The target was the guanine nucleotide exchange domain of an archaeal translation elongation factor, EF1B. The binding site lay mostly across its beta strands and a loop joining two of them, a surface with both charged and hydrophobic side chains.

Target sequence: MGKVLTRLKVFPEEGTDLNELLERVKSVPGNNTAKIEDYVFGVKIIIASFVCEDSAAHDFEEEVKKVPGVSEVQVEEVGLIT

The starting binder, an antibody Fv: VH: QVQLQQPGTDLVKPGASVKLSCKASGYTSKNLYLHWVKQRPGQGLEWIGNIDLDNGDTNQNEKFKNKATLTVDKSSSTAYMHLSSLTSEDSAVYYCAIVFPPGDYWGQGTTLTVSS VL: DIVMTQSQKFMSTSVGDRVSVTCKASQNIDTSVAWYQQKPGQSPKALIYSASRRLSGVPDRFTGSGSGTDFTLTISDVQSEDLTEYFCEQDYSGPLTFGGGTKLEIK

Co-folded model of the target and the binder:
């Protein structure tokens, strides 16, 4: 019995309040971590991880895409954690 | 698809001024910043400043405050950089760049030559 | 201004080797470092952000590491197209500043 970690790059829409978006991302069920990080040329993004049981199917990429203020989501990593 | 179009070359004399252009297309976001970067051979890259393509707000490297003036024509989506009192130290390739996540997009650069 | 120093302007390597490009910041900048690749006659292209994270489409043979003042771009299994120039850059505080560049050449 194990857990699956999904790490996502979360790109905000232009003009979005990043702290408000961060709180919305943290509210997605299964959120493990979420942090504002520097991207390039002073742009900021959110790096967020999510955990679910390996016996359950979750598409966190699609769930986070639905969060208001999110422009795009990319999967950085998916893996079992022990 | 974001595209940034710059003229390829410009040749000017010392003491003159020049207005370099960068035409942006293919983006849909508001408050997108366009950056200007100078590259002299063997000297690496220098950030000149940026401009908000929607409202014209600028942030500028203090080193260039008396050299470069950044403007934008919103109706044509064209950013401009006016360089004044040109010297040989202004001879460089000048790039414009935009970060439109997830990508970074650069113009092909304008080679400015200041020569007598 | 934060000075980014790439002490080696040229490095020799061979296809298939592992090579590391270094960059030193004049002050602690946490992980606020990006790495750019520039091929001759072309504009720069971002490879790494936040010291260690790859942009989309960047091959996983490119890895970044470091925090504070010392940063490294490592290329494992060097390919012929990797034999070009690399710049570090900080966006910890304004103005944005770049390293002087390191050119990888065939041994």
């Amino acid at each position: 019995m194990g857990k699956v970690l999904t790490r996502l790059k979360v790109f905000p829409e232009e003009g979005t309040d990043l702290n408000e978006l961060l709180e919305r991302v943290k509210s997605v069920p299964g959120n493990n971590t979420a942090k504002i990080e520097d991207y390039v040329f002073g742009v900021k993004i959110i790096i967020a991880s999510f955990v679910c049981e390996d016996s359950a199917a979750h598409d966190f990429e699609e769930e986070v895409k639905k969060v208001p203020g999110v422009s795009e989501v990319q999967v950085e990593e998916v893996g079992l954690i022990t | 698809q974001v595209q940034l179009q710059q003229p390829g070359t410009d040749l000017v004399k010392p003491g003159a001024s020049v207005k370099l252009s960068c035409k942006a297309s293919g983006y849909t976001s508001k408050n997108l910043y366009l950056h200007w970067v100078k590259q002299r051979p063997g000297q690496g890259l220098e950030w000149i400043g940026n401009i908000d393509l929607d409202n014209g707000d600028t942030n500028q490297n203090e080193k260039f405050k008396n050299k470069a003036t950044l403007t934008v024509d919103k109706s044509s989506s064209t950013a401009y950089m006016h360089l004044s009192s040109l010297t040989s130290e202004d001879s460089a390739v000048y790039y414009c760049a935009i970060v439109f996540p997830p990508g970074d997009y650069w113009g092909q650069g304008t080679t400015l030559t200041v020569s007598s | 201004d934060i000075v980014m120093t790439q002490s080696q302007k040229f490095m020799s390597t061979s296809v298939g080797d592992r090579v590391s490009v270094t960059c030193k910041a004049s002050q602690n900048i946490d992980t606020s470092v990006a790495w750019y690749q520039q091929k001759p006659g072309q504009s720069p292209k971002a490879l790494i952000y936040s010291a260690s994270r790859r942009l989309s489409g960047v091959p996983d043979r490119f890895t970044g590491s470091g925090s504070g003042t010392d940063f490294t771009l490592t290329i494992s299994d060097v390919q012929s197209e990797d034999l070009t120039e690399y710049f570090c850059e900080q966006d910890y505080s304004g103005p944005l500043t770049f390293g002087g560049g390191t050119k990888l050449e065939i041994k």

H: and L: mark the binder's heavy and light chains, each numbered sequentially, and target residues carry no prefix. All structures and changes in binding were computed, not measured. Each design was built on and compared with the reference, the best design up to that point.

## Design 1: L:Ser32

The predicted effect of glycine in place of L:Ser32, in CDR-L1, was weaker binding. The serine had hydrogen-bonded to the target's Asp38, which glycine only grazed. Losing that bond probably contributed, although H:Pro102 also lost some packing. The serine stayed.

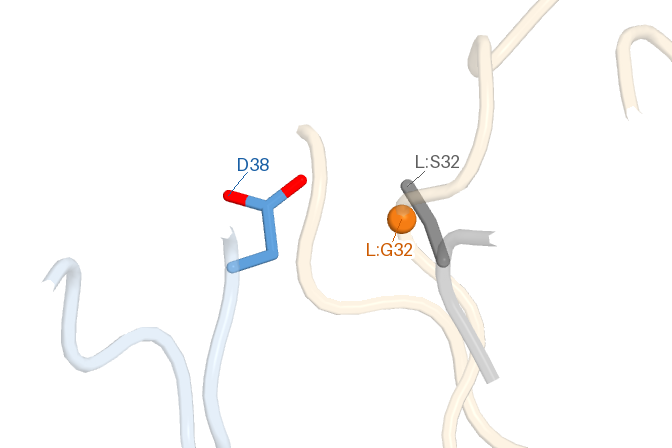
Glycine in place of L:Ser32 near Asp38, with the old side chain gray, the new residue orange and the target's residues blue. Dashes in these pictures mark polar contacts in a single prediction; the discussion ignores those that don't recur across predictions.

## Design 2: H:Asn31

The variant with glycine in place of H:Asn31, in CDR-H1, was predicted to bind about as well as the reference. The asparagine had only brushed Glu14, so there was apparently little to lose when glycine made no lasting contact. The reference was unchanged.

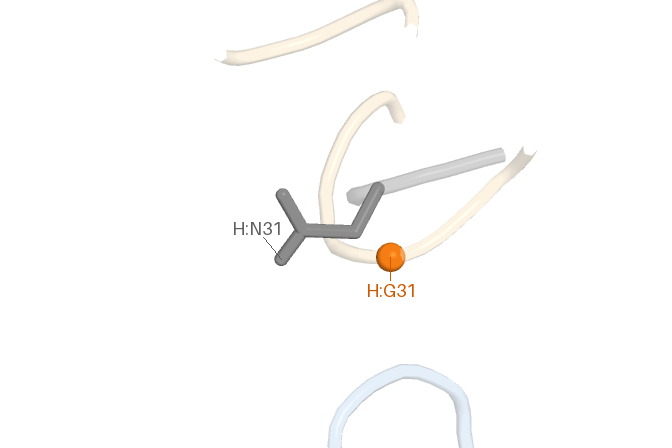
Glycine in place of H:Asn31, with no target residue close enough to draw.

## Design 3: L:Tyr49

Leucine in place of L:Tyr49, the framework residue just before CDR-L2, seemed highly unfavorable to predicted binding. The tyrosine had rested against Lys9, Tyr39 and Ile45, and with leucine no reliable complex emerged. A shorter, branched side chain may have been unable to cover that patch as a flat ring did. The mutation was dropped.

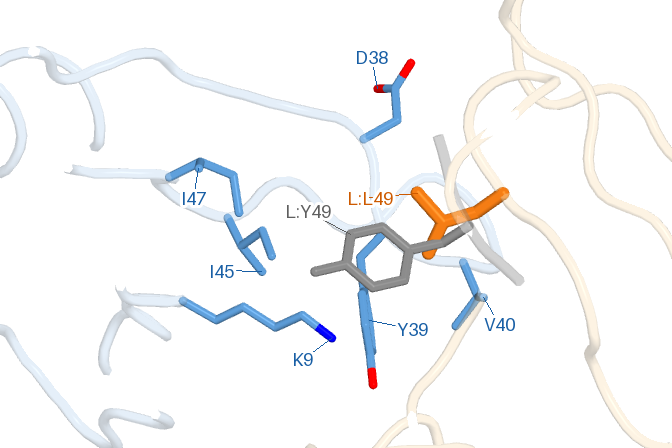
Leucine in place of L:Tyr49, with Lys9, Tyr39 and Ile45 nearby.

## Design 4: H:Pro101

My read on tyrosine in place of H:Pro101, in CDR-H3, was probably no real difference in predicted affinity. Proline had packed against Phe11. Tyrosine kept that contact, reached Pro12, Tyr39, Val43 and Ile45, and hydrogen-bonded to the backbone of Lys44. The contacts did not explain why this brought no gain, and the proline stayed.

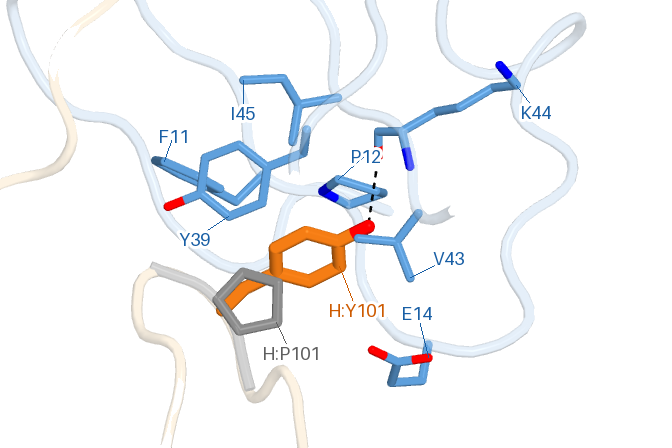
Tyrosine in place of H:Pro101, among Phe11, Tyr39, Val43, Lys44 and Ile45.

## Design 5: H:Leu32

Per the model, arginine in place of H:Leu32, in CDR-H1, probably enhanced recognition of the target. Leucine had hardly reached Glu14, whereas arginine lay against it and formed a salt bridge. A long, positive side chain plausibly suited this acidic loop residue better than a hydrophobic one. This design became the reference.

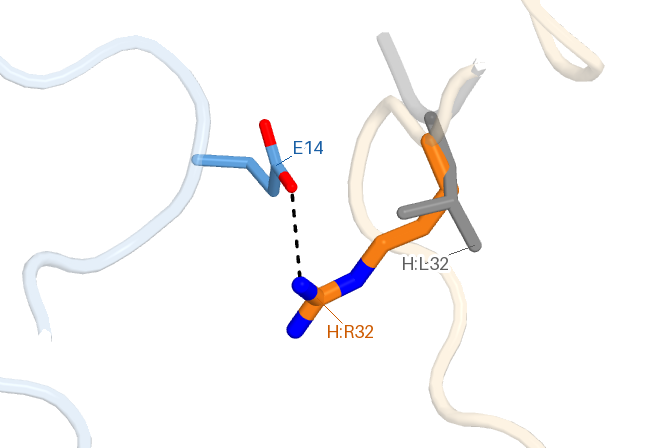
Arginine in place of H:Leu32, beside Glu14.

## Design 6: L:Ser50

The computed effect of valine in place of L:Ser50, in CDR-L2, was much weaker binding. Serine had hydrogen-bonded to Glu37, and the valine variant could not be placed on the target with any certainty. Valine has no hydroxyl to offer a carboxylate, and its branch may have crowded the site. The serine was retained.

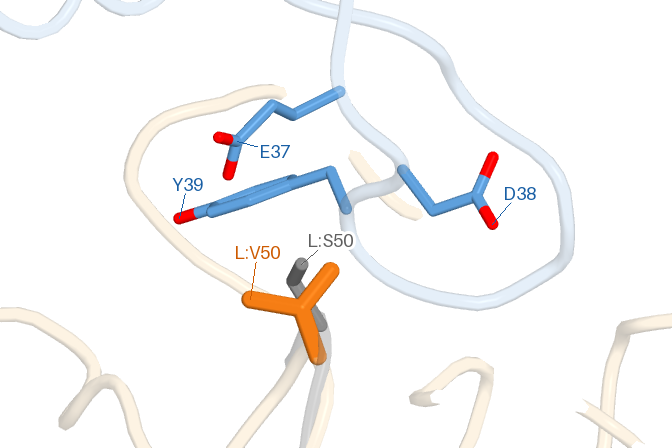
Valine in place of L:Ser50, near Glu37, Asp38 and Tyr39.

## Design 7: H:His35

With tyrosine in place of H:His35, in CDR-H1, the variant was an equivalent binder in the prediction. Both rings packed against Phe41. Elsewhere, H:Lys30 gained contacts with Glu13, Glu14 and Ser71, while H:Arg32 lost its salt bridge and H:Pro102 left Phe11. These shifts may have canceled out, and the histidine stayed.

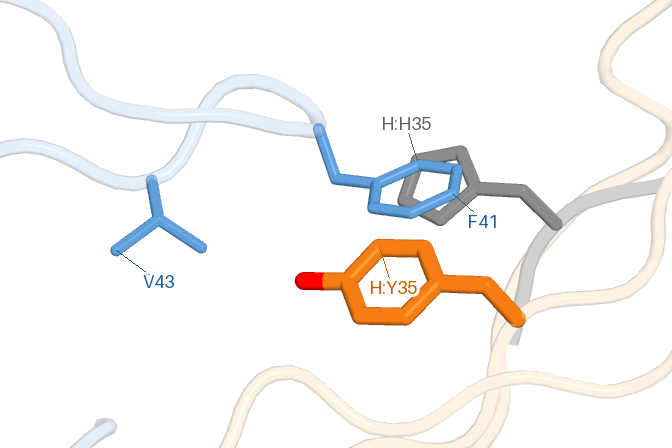
Tyrosine in place of H:His35, next to Phe41 and Val43.

## Design 8: H:Asn31 and H:Pro102

Glycine in place of H:Asn31, together with serine in place of H:Pro102 in CDR-H3, seemed favorable to predicted binding. H:31 remained at the fringe of Glu14. Proline had packed against Phe11 and Gln74, with a backbone hydrogen bond to Tyr39, while serine only skimmed Tyr39 and Gln74.

Its neighbor H:Pro101, however, gained backbone hydrogen bonds to Tyr39 and Gln74 and packing against Glu72. Removing a rigid proline may have let the loop settle differently. The glycine had been neutral on an earlier reference, which pointed toward the serine, but serine was never tested alone. Both were carried into the new reference.

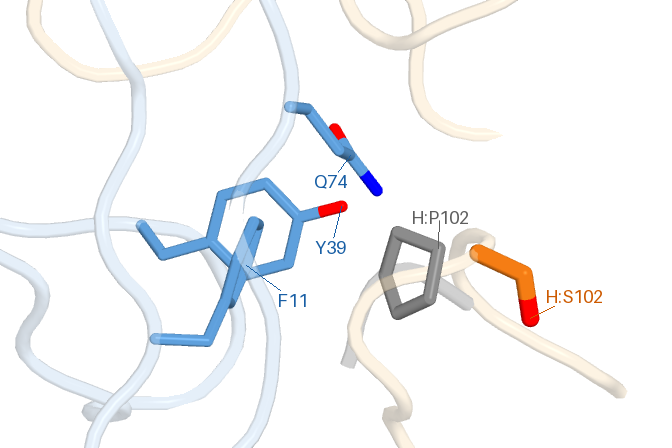
Serine in place of H:Pro102, with Phe11, Tyr39 and Gln74.

## Design 9: L:Ser32 and L:Tyr49

I read arginine in place of L:Ser32, plus asparagine in place of L:Tyr49, as probably a large loss in predicted affinity. In the reference, serine hydrogen-bonded to Asp38, and tyrosine now added a hydrogen bond with Lys9 to its packing. The variant gave no dependable binding arrangement. Losing the ring was a plausible cause, but the bulky arginine could also have interfered. Neither was kept.

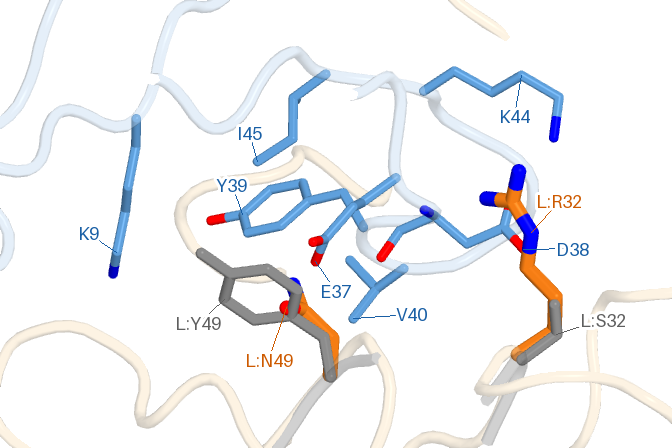
Arginine in place of L:Ser32 and asparagine in place of L:Tyr49, laid onto the earlier pose near Lys9, Asp38 and Tyr39.

## Design 10: L:Asp91

According to the model, tyrosine in place of L:Asp91, in CDR-L3, probably impaired recognition severely. Aspartate had sat near the like-charged Asp38 but hydrogen-bonded to the backbone of Gly42. Tyrosine removed both the repulsion and the bond, packing against those residues instead. Meanwhile L:Tyr49 lost its packing on Lys9 and Ile45, and L:Arg54 lost its backbone bond to Lys9. The large ring may have pushed the light chain out of position, so the aspartate stayed.

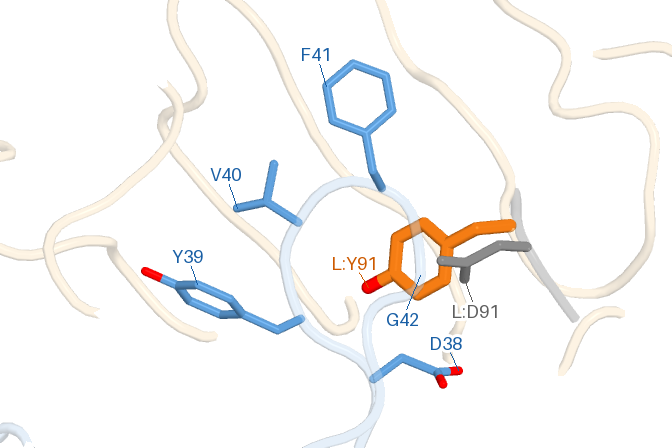
Tyrosine in place of L:Asp91, near Asp38 and Gly42.

## Design 11: H:Ser102 and L:Tyr49

The expected effect of arginine in place of H:Ser102, with glutamine in place of L:Tyr49, was far weaker binding. The serine had made only glancing contacts, while the tyrosine had covered Lys9, Tyr39 and Ile45. No trustworthy complex was obtained, leaving the two effects inseparable, though once again the ring was missing. Both mutations were discarded.

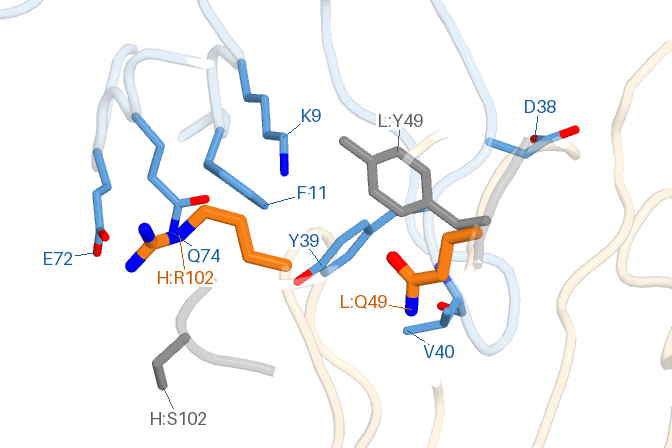
Arginine in place of H:Ser102 and glutamine in place of L:Tyr49, laid onto the earlier pose near Lys9, Phe11, Tyr39 and Gln74.

## Design 12: L:Ser32 and L:Leu55

The variant with histidine in place of L:Ser32 and isoleucine in place of L:Leu55, in CDR-L2, was modelled as a weaker binder than the reference. Histidine preserved the hydrogen bond to Asp38 and added packing, and isoleucine met Tyr39 as leucine had. The contacts offered no clear explanation, and neither mutation was adopted.

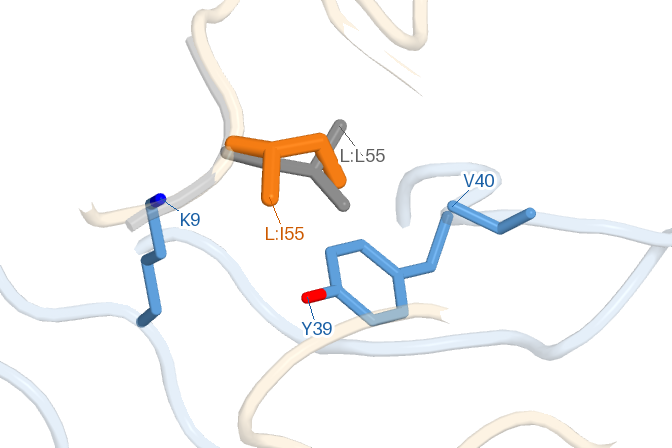
Isoleucine in place of L:Leu55, near Lys9, Tyr39 and Val40.

## Design 13: L:Tyr49

Arginine in place of L:Tyr49 appeared highly unfavorable to predicted binding. The tyrosine's packing and hydrogen bond gave way to a complex too uncertain to interpret. Arginine would have put a flexible, positive side chain beside the positive Lys9 and over a largely hydrophobic patch, probably a poor match on both counts. The reference stood.

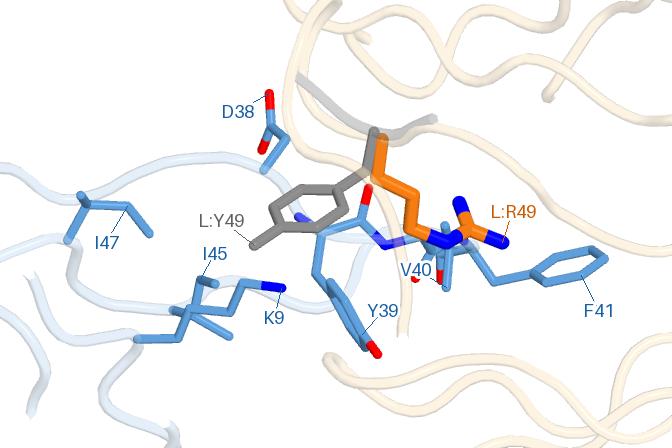
Arginine in place of L:Tyr49, laid onto the earlier pose near Lys9, Tyr39 and Ile45.

## Design 14: L:Tyr49

My read on phenylalanine in place of L:Tyr49 was probably a large gain in predicted affinity. It gave up the hydrogen bond to Lys9 but still packed against Lys9, Tyr39 and Ile45, and now reached Ile47 too. The ring seemed to be what mattered, and shedding the polar hydroxyl may have let it sit more snugly against the isoleucines. This design became the reference.

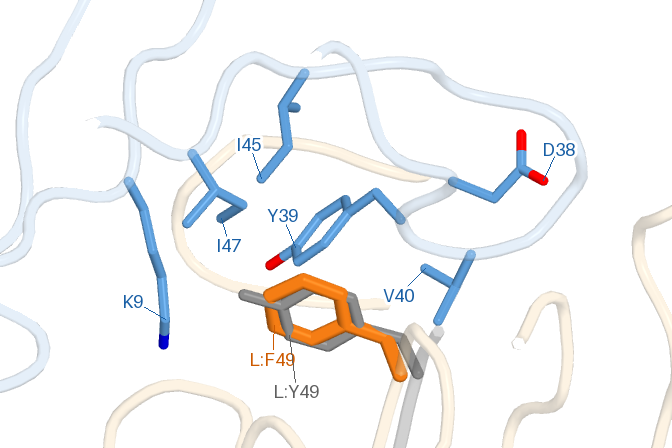
Phenylalanine in place of L:Tyr49, with Lys9, Tyr39, Ile45 and Ile47.

## Design 15: L:Phe49 and L:Asp91

Per the model, tyrosine in place of L:Phe49, combined with glycine in place of L:Asp91, probably impaired recognition greatly. Of the phenylalanine's partners, tyrosine held only Tyr39. Aspartate had packed against Asp38, whereas glycine merely brushed Asp38, Gly42 and Lys44. L:Arg54 also lost its bond to Lys9. Undoing the previous gain could account for much of the drop, so the glycine's share was unclear. Neither was kept.

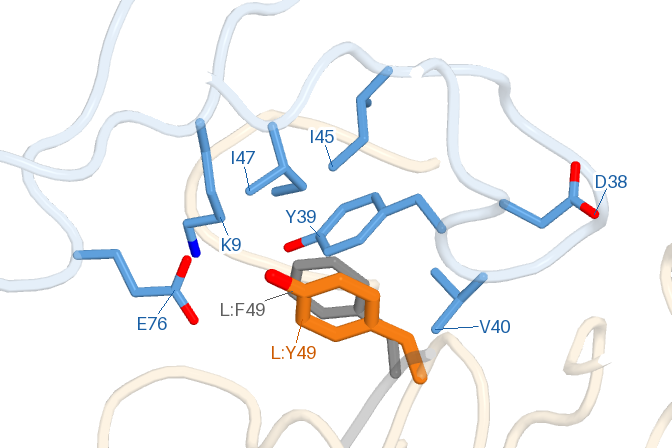
Tyrosine in place of L:Phe49, near Lys9, Tyr39, Ile45 and Ile47.

## Design 16: L:Ser50 and L:Arg53

The predicted effect of glycine in place of both L:Ser50 and L:Arg53, in CDR-L2, was weaker binding. Serine's hydrogen bond to Glu37 vanished, as did arginine's salt bridges to Glu37 and Glu76 and its packing on Ile47. Together these losses presumably outweighed any relief from no longer having arginine near the target's positive Arg7. Both original residues stayed.

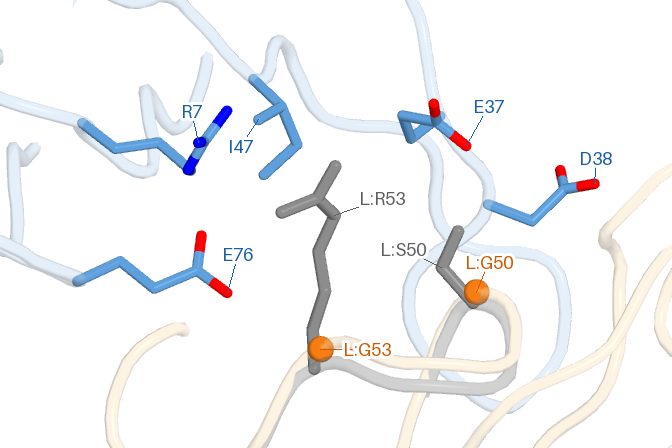
Glycine in place of L:Ser50 and L:Arg53, near Arg7, Glu37, Ile47 and Glu76.

## Design 17: L:Leu96

The variant with threonine in place of L:Leu96, in CDR-L3, was predicted to bind on a par with the reference. Leucine had packed against Phe41, and the smaller threonine made no consistent contact. L:Asp91 shifted from Asp38 to Phe41 and Gly42, perhaps compensating. The leucine was retained.

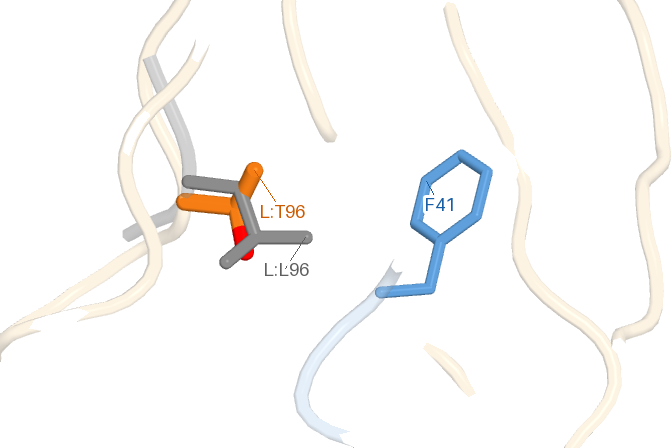
Threonine in place of L:Leu96, near Phe41.

## What the target wanted

Design 14 was the best overall, with far better predicted binding than the start. It carried H:Gly31, H:Arg32, H:Ser102 and L:Phe49.

Final sequences: VH: QVQLQQPGTDLVKPGASVKLSCKASGYTSKGRYLHWVKQRPGQGLEWIGNIDLDNGDTNQNEKFKNKATLTVDKSSSTAYMHLSSLTSEDSAVYYCAIVFPSGDYWGQGTTLTVSS VL: DIVMTQSQKFMSTSVGDRVSVTCKASQNIDTSVAWYQQKPGQSPKALIFSASRRLSGVPDRFTGSGSGTDFTLTISDVQSEDLTEYFCEQDYSGPLTFGGGTKLEIK

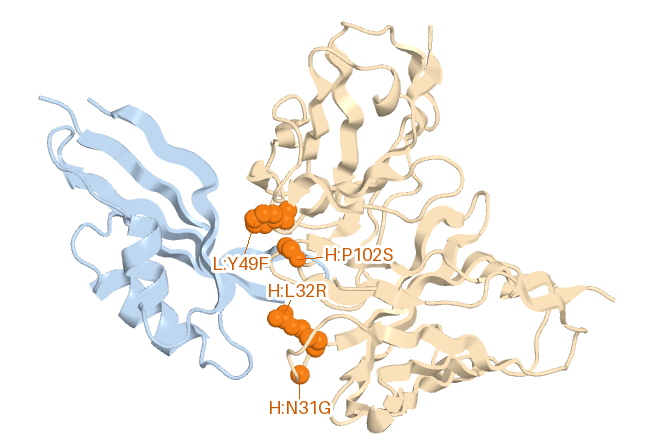
The final complex, with the target pale blue, the binder pale orange and the side chains that differ from the start as orange spheres.

The predictions favored an aromatic ring at L:49, best of all phenylalanine, against Lys9, Tyr39, Ile45 and Ile47. Every design without that ring fared far worse. The target's Phe41 sat in a largely hydrophobic pocket between the chains, lined by H:His35, H:Val37, H:Trp47, H:Ala97, H:Val99, H:Trp106, L:Tyr36 and L:Leu96. That pocket tolerated tyrosine at H:35 or threonine at L:96, without benefit.

Around this core, the predictions favored small hydrogen-bond donors and positive charges facing the target's acids: L:Ser32 at Asp38, L:Ser50 at Glu37, and L:Arg53 at Glu37 and Glu76. Arginine also helped at H:32, although its salt bridge to Glu14 was not a steady feature of the final model. In CDR-H3, they favored H:Pro101 backbone bonds to Tyr39 and Gln74, which appeared when H:Ser102 and H:Gly31 came in together.

They argued against valine at L:50, a bulky ring at L:91, and stripping the acid-facing side chains down to glycine. Extra contacts alone, as with tyrosine at H:101, did not guarantee better predicted binding.